Mutational analysis of a minibinder designed against an IrrE N-terminal-like domain

The target was an IrrE N-terminal-like domain-containing protein from Actinomycetota.

Target sequence: MTHISEYAARAIALSANYSRAAPETALTYACEAVAESEIAVKNLKSADIDSWVEAISHREDIDVPNIVVTRKSPSVLATAHSEIHTICIRGAHTNQVTVLHEIAHLVIGVPTHGVLFRDELVRLSRAHISVEFASFLYSLYQATGLEMSPWPASAHQR

Starting minibinder sequence: MGEYLTAQDLLDFTWDIFFALFPQYKDADKDDFRKAFLEEQGEDVTEDQLDTVQIFVEDEDADDILELVLSFAEKVKENQ

The two are predicted to dock like this:
């Protein structure tokens, strides 16, 4: 059984692959990548993206974002454009975490990867993927030294 | 999430976003868009380097991507 500290060491090492990003952002990306490699998440075909995003939007009580899927494949790149409430996904294939990553940006209204982003991605992941994935991602963020609100810092926290 | 793309891949991604947002401008010239893209990149990317130069593209580049798309759409509109 692998201890969370080994996964954290992998995330820290992986963050060097994002050397052009700020250190906090690079580590945030790396933790997400490690979590995806360890806990299975559902891949989404282009036909399924719109329906899943619509369902999430209704549960979250937000306007359904416009989804642009470009035809390049394979890719993991996606962008969120808050000004026009739009998510752009490069390629015909994505996964649940990539989509929630962009929804988190639309919800918080900024493209940065601070504590607001990490809290929101963990919250969305618990609600729309699984408690297993969300709790692993949360633990990994903390184990690497990234700031997190206390778990569970959800809506009932006072 | 961030990804390394060739400059050509970023150009194609940005072009595809333009086309998706402005399907009424389907006859716009991609060569004109390429020129606008290269002008945005300045001295960091030349036309000869499009297939080889790697650019790290991340969420924080989203505003720049959209700005180019909107700017080009306005130029196309003015020419109609």
């Amino acid at each position: 059984m692998t201890h969370i500290s080994e996964y954290a060491a992998r995330a820290i090492a992986l963050s060097a692959n994002y050397s052009r990003a700020a250190p906090e952002t690079a580590l945030t990306y790396a933790c997400e990548a490690v979590a995806e490699s360890e806990i299975a998440v559902k891949n989404l075909k282009s036909a399924d993206i719109d329906s899943w995003v619509e369902a999430i939007s209704h549960r979250e009580d937000i306007d359904v974002p416009n989804i642009v899927v470009t035809r390049k494949s394979p890719s993991v790149l996606a962008t969120a454009h808050s000004e026009i409430h739009t998510i752009c996904i490069r390629g015909a294939h994505t996964n649940q975490v990539t989509v929630l990553h962009e929804i988190a940006h639309l919800v918080i209204g900024v493209p940065t990867h601070g504590v607001l982003f990490r809290d929101e991605l963990v919250r969305l992941s618990r609600a729309h993927i699984s408690v297993e994935f969300a709790s692993f991602l949360y633990s990994l963020y903390q184990a690497t030294g990234l700031e997190m609100s206390p778990w569970p810092a959800s809506a009932h926290q006072r | 999430m961030g990804e390394y793309l060739t400059a050509q891949d970023l150009l194609d991604f940005t072009w595809d976003i333009f086309f998706a947002l402005f399907p009424q401008y389907k006859d716009a010239d991609k060569d004109d868009f390429r020129k606008a893209f290269l002008e945005e990149q300045g001295e960091d990317v030349t036309e000869d380097q499009l297939d080889t130069v790697q650019i790290f593209v991340e969420d924080e580049d989203a505003d720049d991507i959209l700005e180019l798309v909107l700017s080009f759409a306005e130029k196309v509109k003015e020419n109609q």

The structures and all effects on binding were computational predictions, not measurements.

The first design carried V57A/E60A. In the starting binder, V57 lay on the second strand against target L77, and E60 in the third helix rested on target loop residues P111 and T112. The double mutant ranked far worse than the starting design and was set aside. It could not be placed on the target with confidence. Shortening the side chains probably removed useful packing, although their separate contributions could not be told apart here.

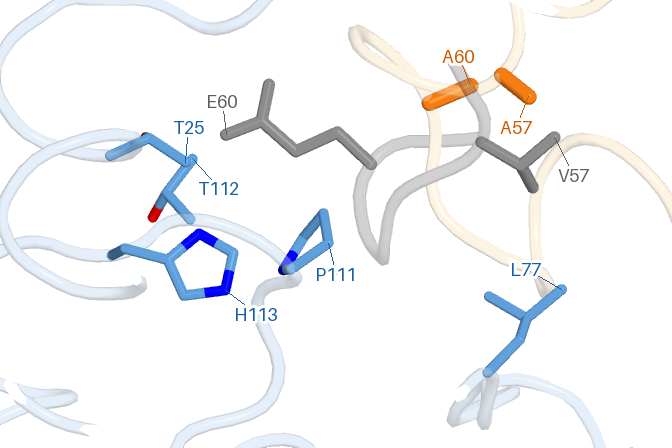
V57A/E60A overlaid on the earlier pose near target T25, L77, P111, T112 and H113, with old side chains in gray, new ones in orange and target residues in blue. These views use one predicted model apiece and draw its polar contacts as dashes; a bond that most other predictions lack is treated as absent in the text.

D59V/A62T altered the binder's third helix, where D59 hydrogen-bonded to target H101, H105 and H113, close to the like-charged E102, and the A62 backbone hydrogen-bonded to target H81. Predicted affinity was far lower than for the starting design, which was retained. No reliable binding mode emerged. A valine side chain cannot hydrogen-bond to the histidines, making it a plausible cause, but the β-branched threonine may also have disturbed the helix.

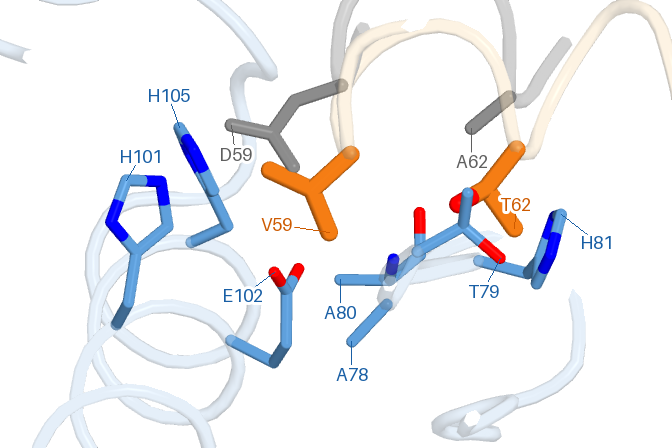
D59V/A62T overlaid on the earlier pose, with target H81, H101, E102 and H105.

G2A added a methyl group to the binder's N-terminal loop, where glycine only grazed target Y18 and Y29. This design ranked far better and became the best design so far. A2 packed against both tyrosines, and the backbone of binder M1 gained a hydrogen bond to target E102. The methyl group probably filled a small space beside the aromatic rings, and it may also have made the loop less flexible.

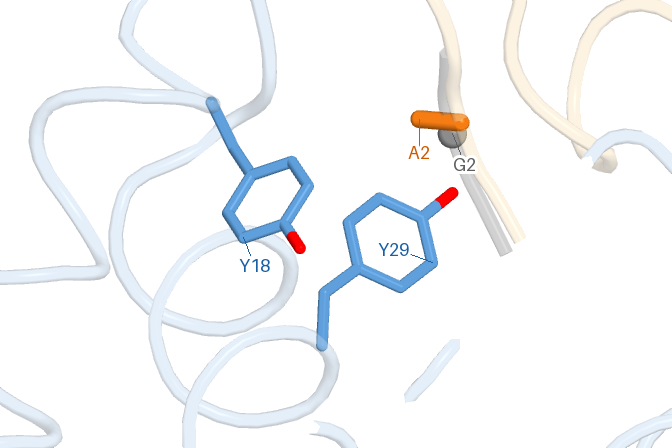
G2A beside target Y18 and Y29.

On the G2A background, E58W replaced a binder loop glutamate that lay against target Y29 and hydrogen-bonded to it. The mutation was predicted to be severely damaging and was dropped. The position of the mutant on the target was uncertain. The bulky indole was presumably unable to reproduce the carboxylate's hydrogen bond or to fit in the same space.

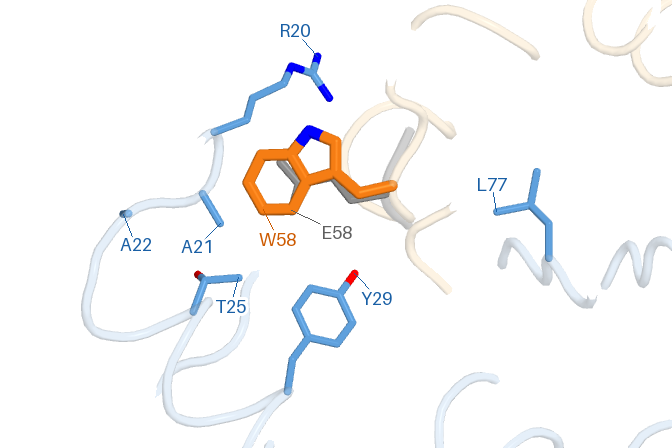
E58W with target R20, A21, T25, Y29 and L77.

The next design combined L5F/D63W. L5, on the binder's first strand, leaned on target R90, whereas D63 in the third helix had no consistent partner. The pair ranked far below the best design so far, and neither mutation was kept. Without a dependable complex, the cause remained open. Phenylalanine may have crowded R90, or tryptophan may have disturbed the helix that faced target H81.

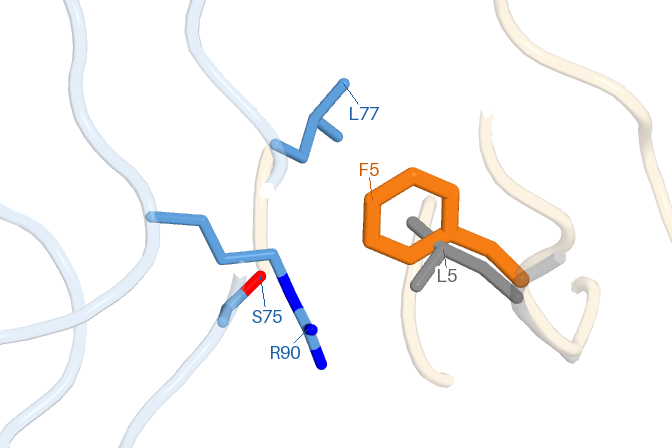
L5F overlaid on the earlier pose, near target S75, L77 and R90.

E60A was then made alone, truncating the binder glutamate that contacted target P111 and T112. Predicted affinity was much lower, so E60 stayed. The alanine scarcely reached P111, suggesting that a longer side chain was needed to engage this target loop. E60A could therefore have been enough to account for the V57A/E60A result, and the importance of V57 remained unresolved.

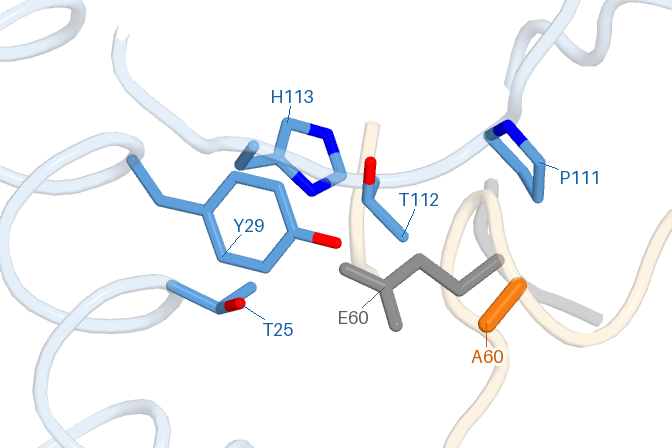
E60A with target T25, Y29, P111, T112 and H113.

Y4Q changed a tyrosine on the binder's first strand that lay against target R20. It ranked far worse than the best design so far and was discarded. The prediction gave no trustworthy arrangement of the two chains. An aromatic ring offers arginine a broad surface and possible cation–π attraction, for which the smaller, more flexible glutamine was probably a poor substitute.

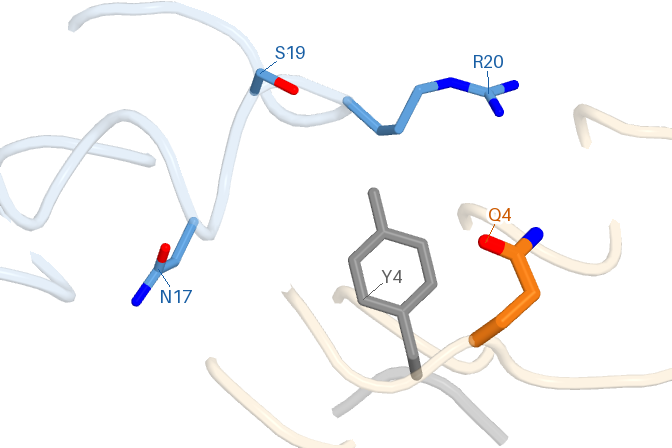
Y4Q overlaid on the earlier pose, beside target N17, S19 and R20.

A2G/F19Q removed the binder methyl group that touched target Y18 and Y29 and also replaced F19, a first-helix residue with no persistent target contact. The combination was predicted to be damaging and was not carried forward. G2 again made only marginal contact with the tyrosines, and Q19 found no steady partner. Given the earlier effect of G2A alone, loss of the alanine packing was the likelier cause, although F19Q was not isolated.

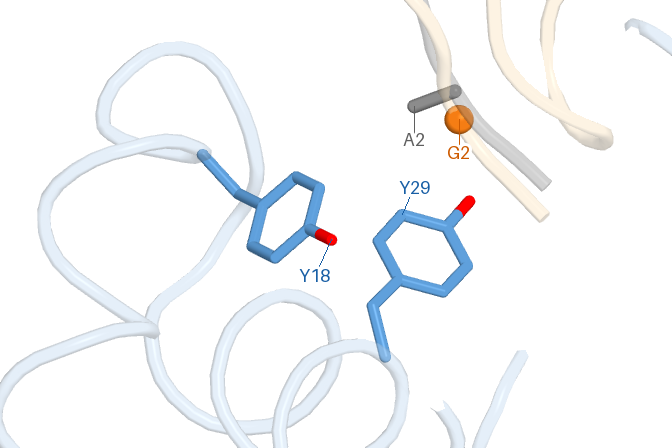
A2G beside target Y18 and Y29.

I65Y/L66N changed neighboring residues of the binder's third helix. Both packed against target H81, and L66 also met target I84. The design ranked far worse and was rejected. Y65 hardly touched H81, while N66 contacted and hydrogen-bonded to it but no longer reached I84. Elsewhere, binder D59 gained packing against target T79 and binder E60 a hydrogen bond to the target H113 backbone, while binder M1 lost its bond to target E102. The new interactions apparently did not compensate for the lost hydrophobic packing and N-terminal bond.

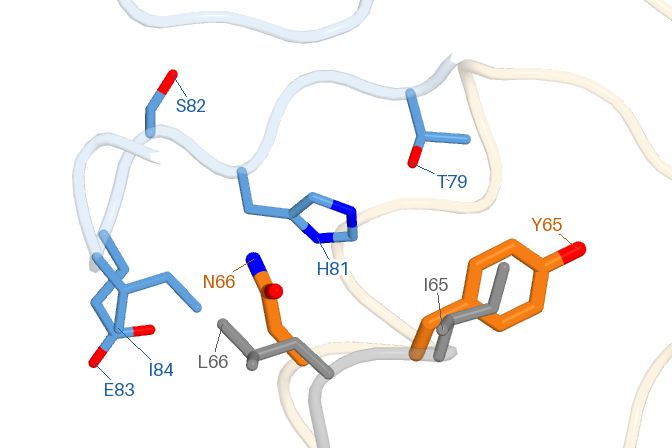
I65Y/L66N with target T79, H81, S82, E83 and I84.

D9E/F19L modified the binder's first helix, where D9 formed a salt bridge with target R90 and F19 had no regular contact with the target. Predicted affinity was higher, and both mutations joined G2A in the best design so far. E9 preserved the salt bridge, L19 remained without a stable partner, and the backbone of binder D59 gained a hydrogen bond to target Y29. The longer glutamate may have reached R90 more comfortably, but the improvement could not be assigned to either mutation.

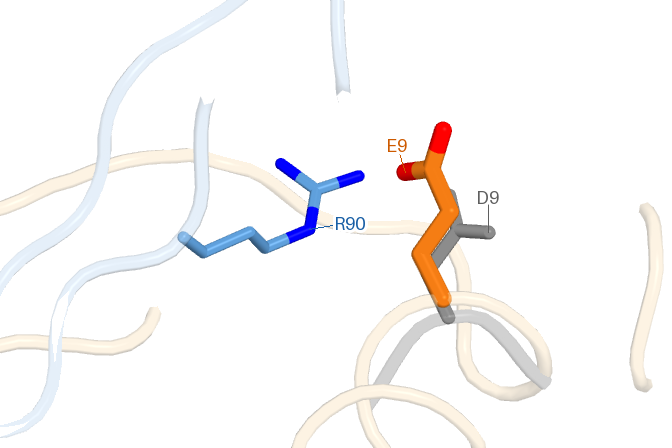
D9E beside target R90.

In this new background, E60Q neutralized the binder glutamate that rested on target P111. The substitution was predicted to be highly damaging, and glutamate was retained. No well-defined complex was obtained. Because glutamine is nearly the same size, length alone could not explain the behavior of this position. Both E60A and E60Q removed a negative charge, which may have mattered even though no salt bridge was seen.

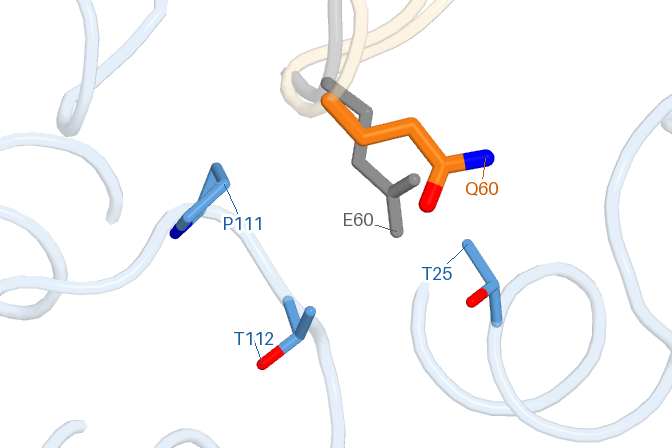
E60Q with target T25, P111 and T112.

E9G/D16H removed two acidic groups from the binder's first helix. E9 paired with target R90, while D16 packed against target T70 and engaged R71 through a salt bridge and a hydrogen bond to its backbone. This design ranked far below the best design so far and was not kept. Its binding orientation was unresolved. Loss of charge pairing with the arginines was a likely cause, and glycine may also have destabilized the helix.

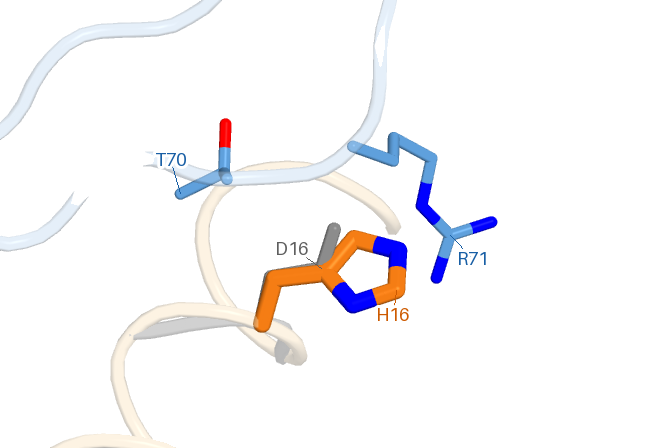
D16H overlaid on the earlier pose, beside target T70 and R71.

L66Y placed an aromatic ring where the binder leucine touched target H81 and I84. The mutation was predicted to be tolerated, with essentially no change in rank, and L66 was kept. Y66 maintained the contact with I84 but not with H81. This was the reverse of N66 in I65Y/L66N, hinting that I84 was the more useful partner, although I65Y confounded that comparison.

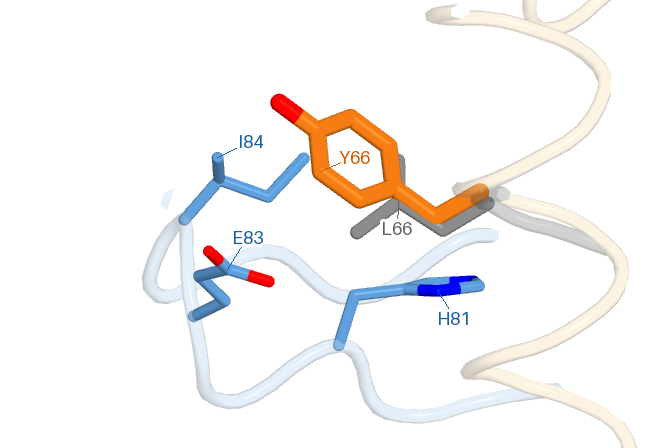
L66Y with target H81, E83 and I84.

F13A removed a ring on the binder's first helix that nestled among target T70, L77, T79, C88 and R90. Predicted affinity was far lower, and the mutation was dropped. The binder no longer adopted a convincing position on the target. Alanine probably left a cavity over the target's strands, where phenylalanine had covered a broad patch of nonpolar side-chain surface.

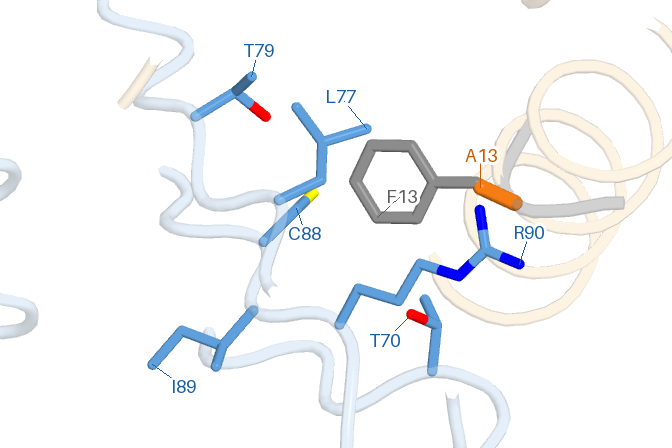
F13A among target T70, L77, T79, C88, I89 and R90.

F56V changed a residue on the binder's second strand that lay across target Y18, R20 and A21. The resulting design ranked much worse, leaving F56 in place. The modelled complex was too uncertain for new contacts to be assigned. Valine is hydrophobic and well suited to strands, so the loss more likely reflected the missing reach and flat face of the ring.

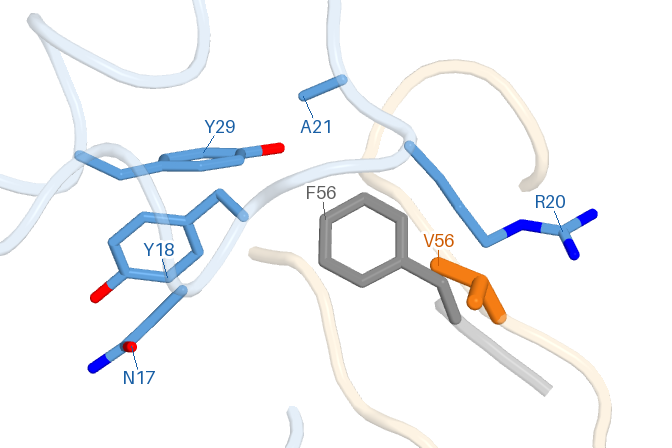
F56V with target N17, Y18, R20, A21 and Y29.

D16L put a nonpolar side chain in place of the binder aspartate that touched target T70 and bonded to both the side chain and backbone of R71. It was predicted to be strongly damaging and was discarded. No credible placement of the binder was found. Leucine can form neither polar interaction, so the carboxylate appeared important here, consistent with the E9G/D16H result.

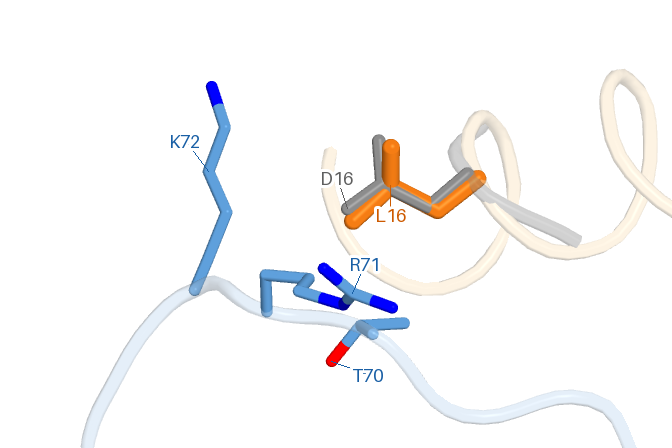
D16L beside target T70, R71 and K72.

M1S shortened the binder's first residue, whose side chain packed against target T98 and H101 while its backbone hydrogen-bonded to target E102 and the A78 backbone. The mutation was predicted to be advantageous and was added to the best design so far. S1 gave up the packing but kept the backbone bonds, and its hydroxyl formed a further hydrogen bond to the A78 backbone. Binder L5 and E9 gained packing against target R90, while binder D59 lost a hydrogen bond to target Y29. A small polar residue probably suited this exposed stretch of target backbone better than methionine did.

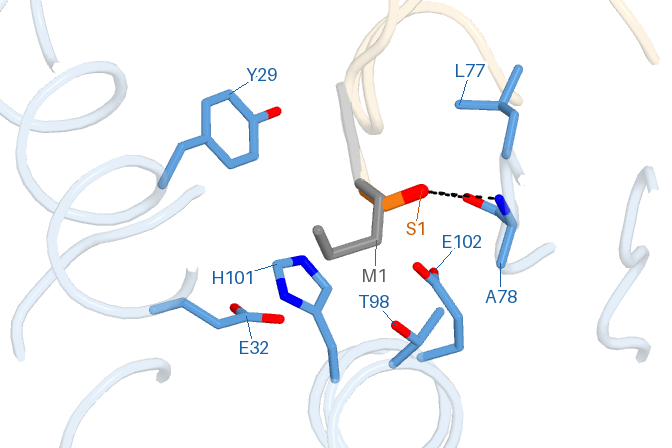
M1S with target Y29, A78, T98, H101 and E102.

D44A changed a binder loop residue that had no lasting contact with the target. Predicted affinity was about the same, and the mutation was not adopted. A44 likewise had no steady partner, as expected for a position away from the interface. Binder D59 regained a hydrogen bond to target Y29, without evident benefit.

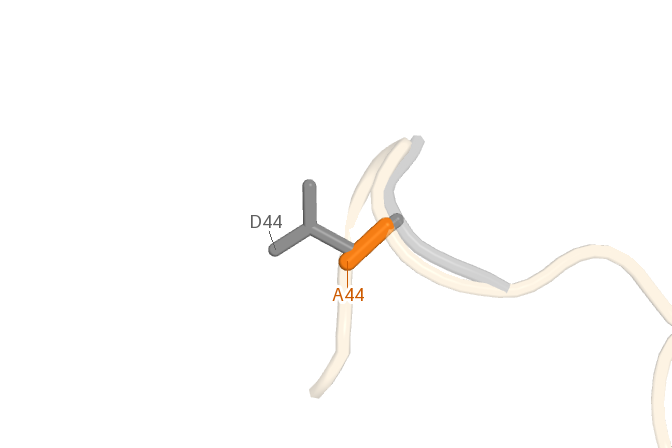
D44A, with no target residue close enough to be drawn.

The best design overall carried M1S/G2A/D9E/F19L. It ranked far better than the starting design, and its interface was predicted with confidence.

Final minibinder sequence: SAEYLTAQELLDFTWDIFLALFPQYKDADKDDFRKAFLEEQGEDVTEDQLDTVQIFVEDEDADDILELVLSFAEKVKENQ

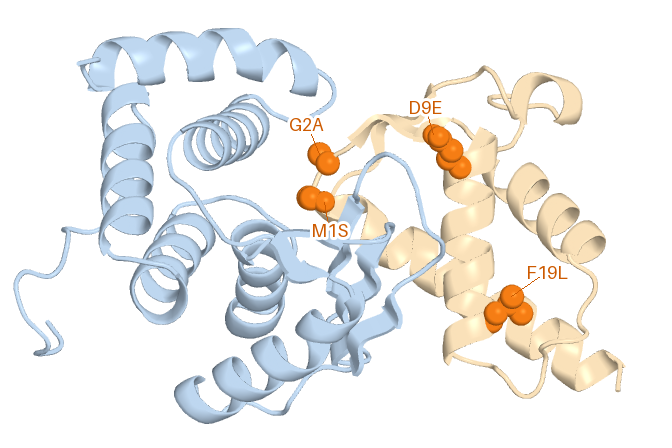
The final complex, with the target in pale blue, the binder in pale orange and the side chains that differ from the start as orange spheres.

Taken together, the predictions favored a compact binder N-terminus, with serine at position 1 to hydrogen-bond to the target A78 backbone and alanine, rather than glycine, at position 2 to pack against target Y18 and Y29. They also favored aromatic side chains at binder Y4 against target R20, at F13 over target L77 and C88, and at F56 across target Y18, R20 and A21.

Acidic binder residues were preferred at D16 facing target R71, at E58 facing target Y29 and at E60 beside target P111, where even glutamine did not suffice. Support for an acid at position 9 opposite target R90, for D59 among the target histidines, and for L5, V57, A62 and I65 came only from contacts and paired mutations and was less certain. Binder position 66 accepted leucine or tyrosine against target I84, and position 44 accepted alanine. The changes that the predictions most clearly disfavored were replacing the interface aromatics with smaller side chains and removing the carboxylates at binder positions 16, 58 and 60.